# A nanobody interface on an acidic face of the biotin carrier protein MADF

The site on the bacterial biotin carrier protein MADF posed a problem of desolvation. Its short strands and loops mixed a few aliphatic side chains with many carboxylates and exposed backbone groups, and a binder that displaces water from such groups must offer them other partners. No binding was measured: all structures and outcomes below came from structure prediction.

Target sequence: MSTEVKSPIPGKIVEILVNVGDQVAEDEEIIVMEAMKMKNPVYSTAAGSVQEIKVKEGEEVNEDQVLVVLG

Starting nanobody (VHH), 125 residues: EVQLLESGGGLVQPGGSLRLSCAASGRTFSIKLMGWFRQAPGKGREFVATIRWNSGKTYYGDSVKGRFTISRDNSKNTAYLQMNSLRAEDTAVYYCAAADRPVSSYNFEERANYWGQGTQVTVSS

The predicted pose of the binder on its target:
């Protein structure tokens, strides 16, 4: 069963804190975004292993865009 | 637990170069970030550079960007800080730090789990 972690807001990806293969816990900070000059953390919605990172630092993303896939 | 062993400090002339090393030992498989902070006498601790261990992505403090380069050798669990074009204001004790959880470069100082004892870098004419 995989879980998609989605962007809660439109904005720019500032930092990606995890790599494919990393174990993450629920509510662990995994990405930092910037919207309207404010840094906004994105938290994992589930525990799991990072299977795929679908974005890059510097990329503009939309609300609900899939950022990370967990397994 | 992780232990950090720092080396490479010393006395250097302005415009010169030094290379710092920070070797990690112990449970090193957990390391996510390594990097350096520095503290000059009477001043607060300043972020210098950090590297994400698995990806190799690097981040630099504004005062050192373009002059310092952080790198790592995964096989030796060692991070390196190449410091070029050194200036008097680079004089400080340099502290290696590491985190064993995902943490942003902005939160690294607060969230670092392991710290070295520090190495003195003195830039003097």
């Amino acid at each position: 069963m995989s879980t998609e972690v989605k962007s809660p807001i439109p904005g720019k990806i500032v930092e990606i804190l995890v790599n494919v293969g990393d174990q993450v816990a629920e509510d662990e900070e995994i990405i930092v975004m910037e919207a309207m000059k404010m840094k906004n953390p994105v938290y994992s919605t589930a525990a799991g292993s990072v299977q795929e990172i679908k974005v890059k630092e510097g990329e503009e993303v939309n609300e609900d865009q899939v950022l990370v896939v967990l397994g | 637990e992780v232990q950090l062993l720092e080396s490479g400090g010393g006395l250097v002339q302005p415009g010169g170069s030094l290379r710092l090393s920070c070797a990690a030992s112990g449970r090193t498989f957990s390391i996510k970030l390594m990097g350096w902070f520095r503290q000059a006498p009477g001043k607060g601790r300043e972020f210098v550079a950090t590297i994400r261990w698995n990806s190799g992505k690097t981040y630099y403090g504004d005062s050192v960007k373009g002059r310092f380069t952080i790198s790592r050798d995964n096989s030796k669990n060692t991070a390196y800080l190449q410091m070029n074009s050194l200036r008097a204001e680079d004089t400080a004790v340099y502290y290696c730090a590491a985190a064993d959880r995902p943490v942003s470069s902005y939160n690294f100082e607060e969230r670092a789990n392991y710290w070295g004892q520090g190495t003195q870098v003195t830039v003097s004419s």

Residues were numbered sequentially along each chain, without an antibody numbering scheme. In the starting complex, the binder's CDR2 lay near target Glu15 to Asn19, Asp22 and Glu57, while its CDR3 touched the same stretch and reached target Glu28 and Lys39. Every swap was made in the binder, and each mutant was built from and compared with the template, the best design up to that point.

## The CDRs and the target's carboxylates

The mutant R52I/P102L/R111K ranked higher than the starting design and became the template. Binder Arg52 had formed a salt bridge with target Glu15 and a hydrogen bond to the Ile16 backbone, whereas Ile52 only grazed Leu17. Binder Pro102 had rested on target Leu17, Val18 and Glu28. Leu102, which has the backbone NH that proline lacks, hydrogen-bonded through its main chain to Glu28 and the Glu29 backbone. Binder Lys111 paired with target Glu29, where arginine had made no steady contact. Elsewhere, binder Lys32 gained target Glu28, binder Tyr59 gained the target's Ile16 backbone, and binder Asn54 lost its contacts. No swap could be credited alone.

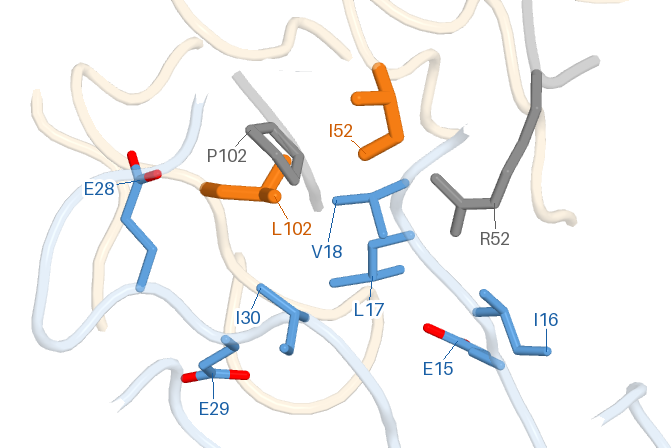
P102L and R52I near target Glu15, Leu17, Glu28 and Glu29, with old side chains in gray, new ones in orange and target residues in blue. Dashes in these pictures mark polar contacts in a single prediction; a bond that most other predictions lack is treated as absent in the text.

K32R/S105I/K111R ranked far lower, and the binder could not be placed with confidence. In the template, binder Lys32 and Lys111 had paired with target Glu28 and Glu29, and binder Ser105 had hydrogen-bonded to target Glu15. Both arginines preserved charge, but isoleucine put a nonpolar side chain beside a carboxylate, a plausible though unisolated cause.

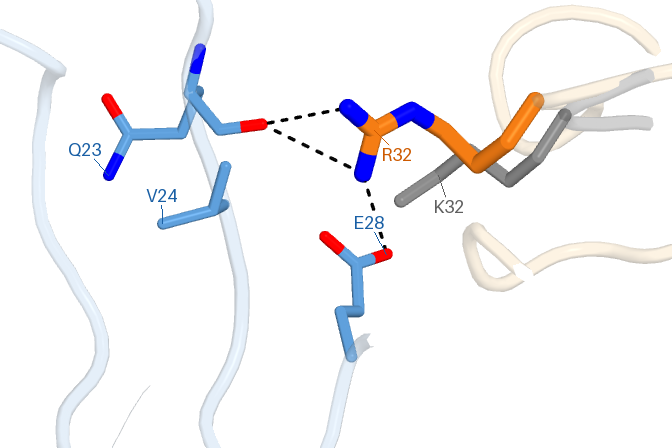
K32R beside target Gln23, Val24 and Glu28.

R101Y was predicted to destabilize the complex severely, leaving no reliable binding mode. Binder Arg101 had hydrogen-bonded to the backbone of target Glu26 and lain against Glu28. A flexible cation probably suited this acidic loop better than a rigid, neutral ring.

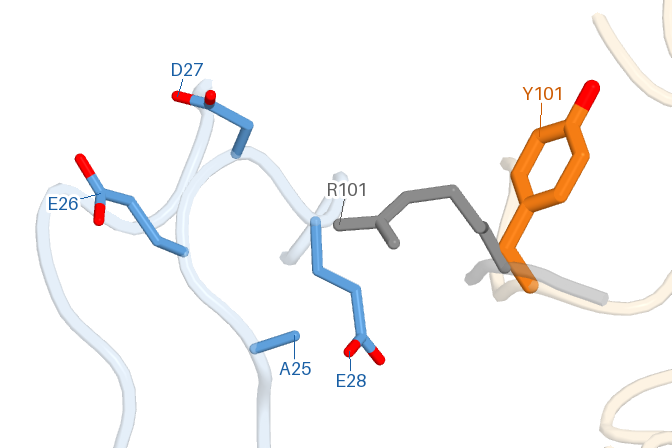
R101Y at the target loop from Ala25 to Glu28.

F29D/K32R/L102S/S105R was a better predicted binder and took over as the template. Binder Arg32 kept the lysine's salt bridge to target Glu28 and also reached Asp22 and the Gln23 backbone, as a broad guanidinium group can. Binder Arg105 replaced serine's hydrogen bonding to target Glu15 with a salt bridge. Binder Ser102 touched target Leu17 and hydrogen-bonded to Glu28 and the Glu29 backbone, while binder position 29 made no steady contact before or after. The added ion pairs may have driven the gain, but the swaps were not separated.

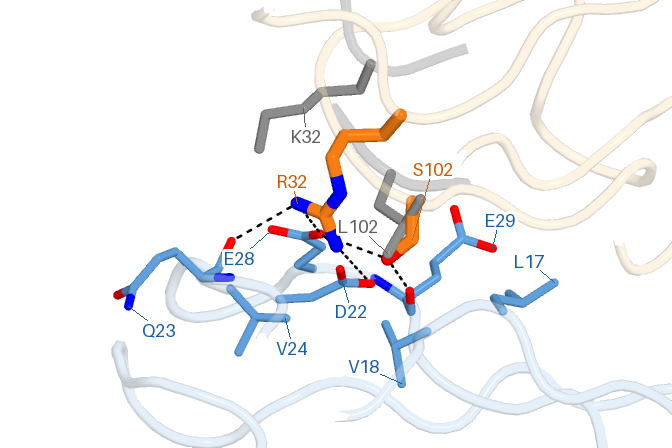
L102S and K32R among target Leu17, Asp22, Gln23, Glu28 and Glu29.

## CDR2 and position 102, around target Leu17

With I52V/Y59F/R105K, the design ranked far lower and had no dependable docking position. Each swap trimmed a contacting group. Valine shortened the side chain resting on target Leu17, phenylalanine lacked the hydroxyl available to the target's Ile16 backbone and Glu57, and lysine offered target Glu15 fewer hydrogen-bond donors than arginine.

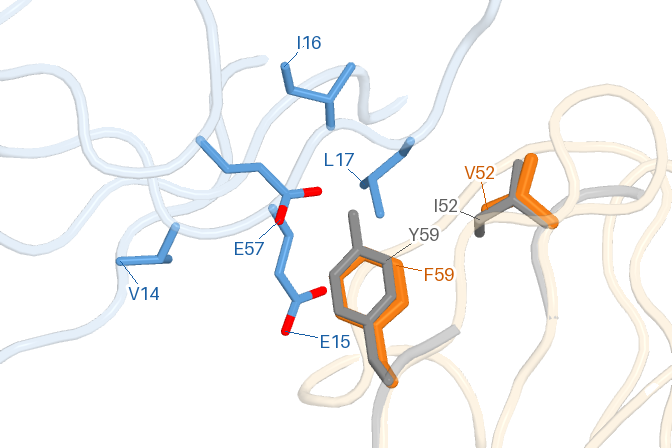
Y59F and I52V laid onto the template's pose, near target Glu15, Ile16, Leu17 and Glu57.

S102T left the ranking essentially unchanged, and the template was retained. Like serine, binder Thr102 touched target Leu17 and hydrogen-bonded through its main chain to Glu28, but serine's side-chain bonds were gone. Binder Ser55 and Lys57 gained hydrogen bonds along target Ile16 to Asn19, while binder Arg32 and Asn54 released target Asp22. These changes may have offset one another.

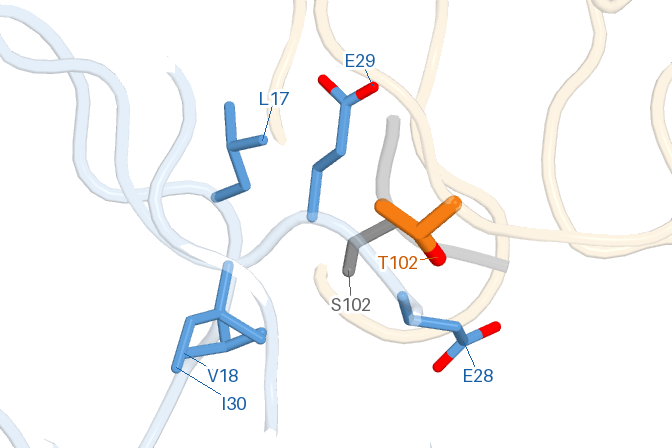
S102T with target Leu17, Val18, Glu28 and Glu29.

S102D gave a poorer predicted binder, docked in a different way. Binder Asp102 abandoned serine's contacts with target Leu17, Glu28 and Glu29 and instead formed a main-chain hydrogen bond to Tyr43. Repulsion from the glutamates was a likely reason for the move.

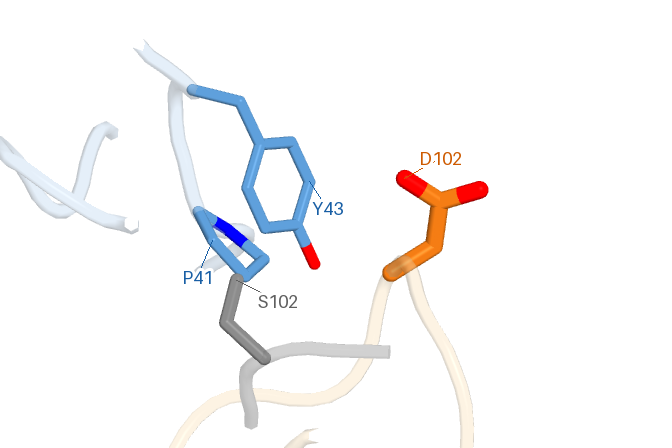
S102D near target Pro41 and Tyr43, with the template binder laid onto the mutant's pose.

Y59R ranked far lower, with no trustworthy arrangement of the chains. Binder Tyr59 had packed against target Glu15 and Glu57 while hydrogen-bonding to Glu57 and the Ile16 backbone. Although arginine complemented the local charge, it apparently could not replace a rigid ring holding a hydroxyl in place.

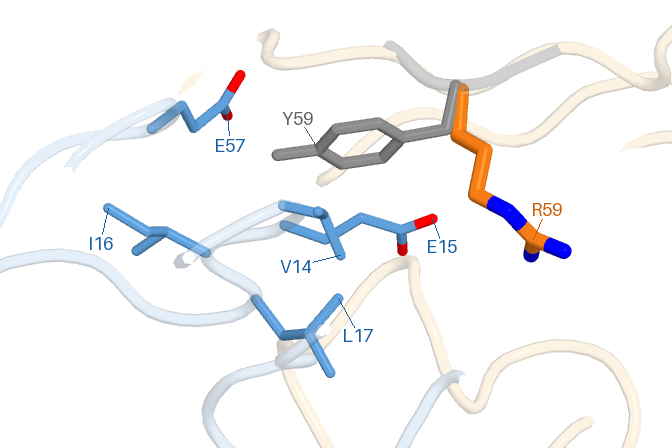
Y59R laid onto the template's pose, beside target Glu15, Ile16 and Glu57.

For N54S, the prediction was a strongly destabilized complex of uncertain geometry. Binder Asn54 had hydrogen-bonded to target Asp22, which the shorter serine might not reach. That bond had disappeared without penalty in the S102T mutant, however, so the contacts did not account for so large an effect.

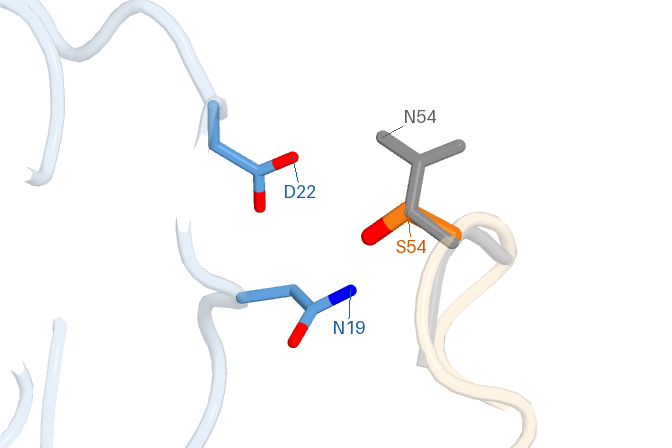
N54S laid onto the template's pose, near target Asn19 and Asp22.

## The rim: target Asn19, Asp22, Lys39 and Glu57

S55R/R101S/R105K/Y106R was a far poorer predicted binder, for which no clear binding mode emerged. Binder Arg55 added bulk where serine had touched target Asn19, and Ser101 gave up arginine's hold on the target's Glu26 backbone and Glu28. Binder Lys105 altered the pairing with target Glu15, and Arg106 put a cation where tyrosine had lain against target Lys39. Any of these could have contributed.

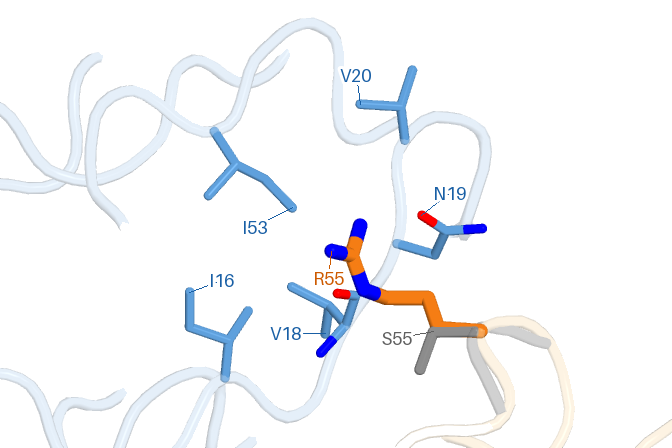
S55R laid onto the template's pose, near target Val18, Asn19 and Val20.

The combination S55D/S102L/R105G/Y106V ranked far below the template and did not dock convincingly. Binder Asp55 brought negative charge to an acidic face near target Asn19, and Leu102 removed a hydroxyl beside target Glu28. Binder Gly105 could not bridge to target Glu15, and Val106 offered target Lys39 less surface than tyrosine. Their separate effects remained unresolved.

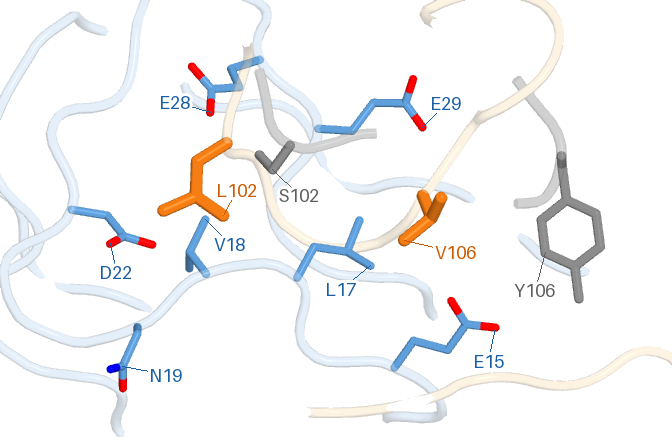
S102L and Y106V laid onto the template's pose, with target Glu15, Leu17, Glu28 and Glu29.

R32L was predicted to destabilize the complex greatly, and the binder's placement became unreliable. Binder Arg32 had bridged target Asp22 and Glu28 and hydrogen-bonded to the Gln23 backbone. Leucine's side chain could do none of this, suggesting that the position needed a long, charged donor.

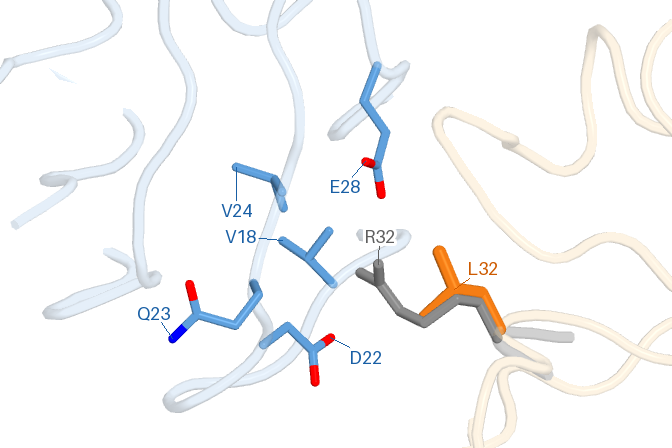
R32L laid onto the template's pose, facing target Asp22, Gln23 and Glu28.

Y59F by itself ranked far lower, with no credible docked structure. The swap kept the ring that had packed on target Glu15 and Glu57 and removed only the hydroxyl, implicating hydrogen bonding to the target's Ile16 backbone or Glu57. This change could have sufficed to explain the result for I52V/Y59F/R105K.

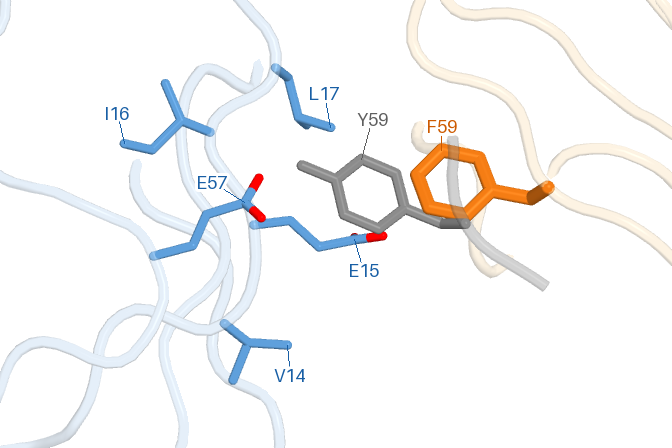
Y59F beside target Glu15, Ile16, Leu17 and Glu57.

## Backbone contacts along target Ile16 to Val18 and at Glu29

S102L alone produced a far better predicted binder, which became the template. Binder Leu102 lost serine's side-chain hydrogen bonds and its contact with target Leu17, but packed on Glu28 and bonded through its main chain to Glu28 and the Glu29 backbone. Binder Lys57 gained target Leu17 and the Ile16 and Val18 backbones, while binder Arg32 and Asn54 let go of target Asp22. Threonine had caused a similar shift without benefit, so the contacts explained the gain only partly; leucine's larger nonpolar surface may have helped. The earlier mutants containing L102S and S102L had therefore probably ranked as they did because of their other swaps.

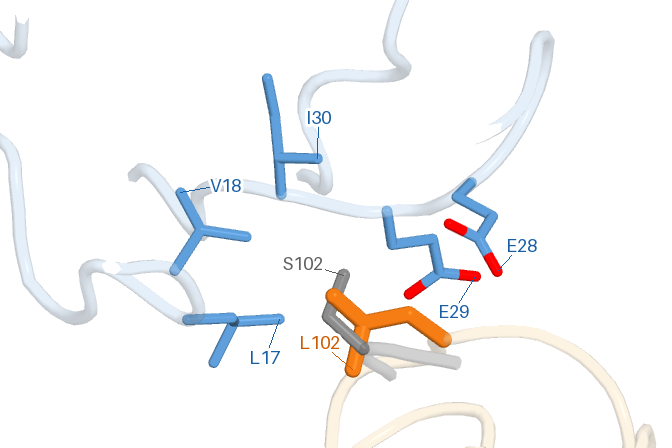
S102L among target Leu17, Val18, Glu28 and Glu29.

K57Y ranked far lower. Binder Lys57 had lain on target Leu17 and hydrogen-bonded to Asn19 and the Ile16 and Val18 backbones, whereas Tyr57 packed on target Val32 and Lys39 in a changed pose. A slender chain ending in an ammonium group probably served neighbouring backbone carbonyls in a way the ring could not.

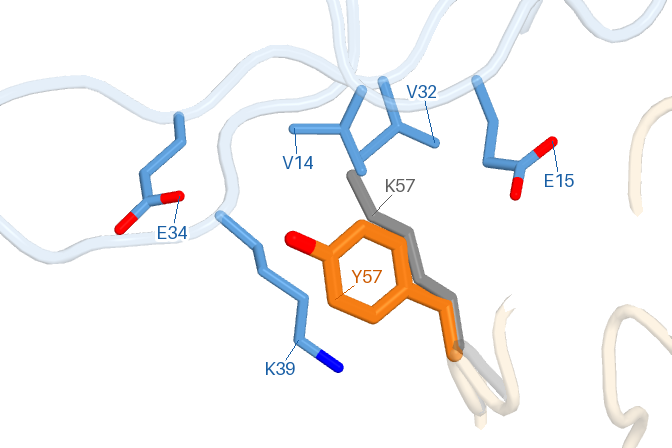
K57Y near target Val32 and Lys39, with the template binder laid onto the mutant's pose.

L102E/S104I/N107V was a much poorer predicted binder and lacked a well-defined placement. Binder Ser104 and Asn107 had both hydrogen-bonded to target Glu29, which the side chains of isoleucine and valine could not do. Binder Glu102 also set a like charge where leucine had packed on target Glu28. The result was consistent with S102D, although the swaps were not tested separately.

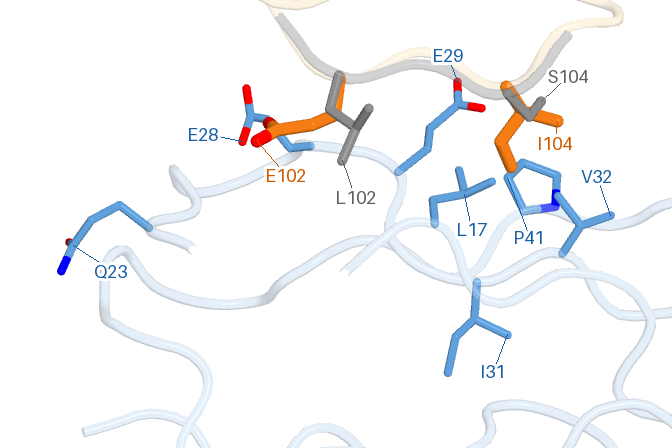
L102E and S104I laid onto the template's pose, near target Leu17, Glu28 and Glu29.

I52L ranked about level with the template, which was kept. Binder Leu52 packed on target Leu17 as isoleucine had, and only the hydrogen bond from binder Lys57 to target Asn19 was lost. This small nonpolar contact appeared indifferent to the branching of the side chain.

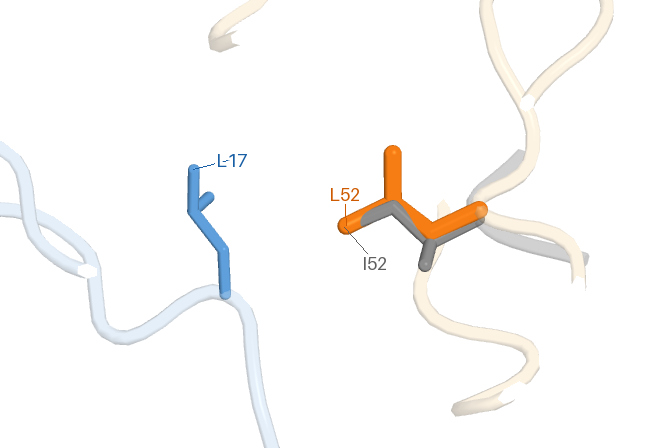
I52L against target Leu17.

R101P/L102F/Y106S/N107S was predicted to destabilize the complex heavily, and its geometry remained uncertain. Binder Arg101 and Leu102 had both packed on target Glu28; proline removed the charge and constrained the loop, while phenylalanine added bulk. The serines shortened binder Tyr106, which had contacted target Glu15, Val32 and Lys39, and binder Asn107, a partner of target Glu29. The loss could not be traced to one swap.

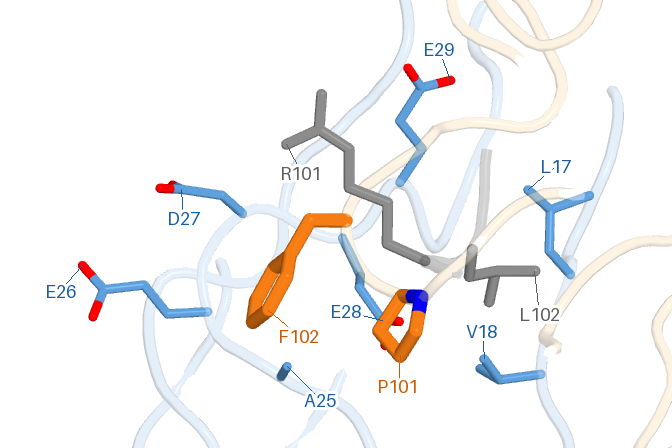
L102F and R101P laid onto the template's pose, near target Leu17 and Glu26 to Glu29.

## The interface as a whole

The best design was the template obtained with S102L alone. It carried F29D, K32R, R52I, P102L, S105R and R111K relative to the starting nanobody, ranked far above it, and had a confidently predicted interface.

Final sequence: EVQLLESGGGLVQPGGSLRLSCAASGRTDSIRLMGWFRQAPGKGREFVATIIWNSGKTYYGDSVKGRFTISRDNSKNTAYLQMNSLRAEDTAVYYCAAADRLVSRYNFEEKANYWGQGTQVTVSS

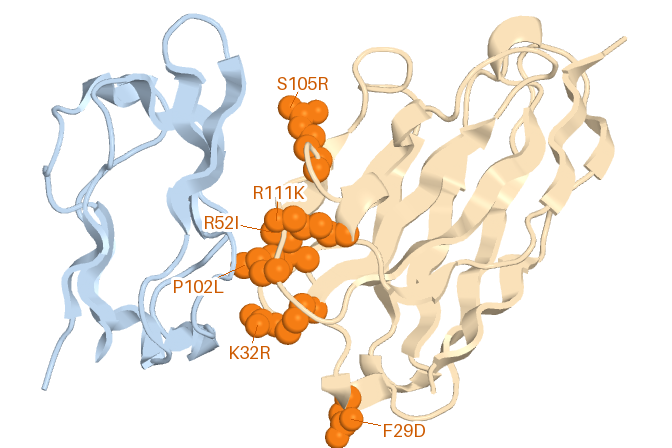
The final complex, with the target in pale blue, the binder in pale orange and side chains that differ from the start as orange spheres.

The predictions favored cations at the target's carboxylates: binder Arg32 and Arg101 at target Glu28, binder Arg105 at target Glu15, and binder Lys111 at target Glu29. Single swaps supported the first two, whereas the others were changed only in combination. Binder Ser104 and Asn107 also hydrogen-bonded to target Glu29, and binder Tyr106 spanned target Glu15, Val32 and Lys39, although none of these was tested alone.

Charge was not sufficient. The models also favored partners for the target's exposed backbone, namely binder Lys57 and Tyr59 along target Ile16 to Val18, and the main chain of binder Leu102 at target Glu29. Leucine was preferred to serine, threonine or aspartate at binder position 102, and either isoleucine or leucine served at position 52, against target Leu17. On the binder, the predictions argued against an acid at 102, a nonpolar residue at 32, tyrosine at 57 or 101, serine in place of Asn54, and any loss of the Tyr59 hydroxyl.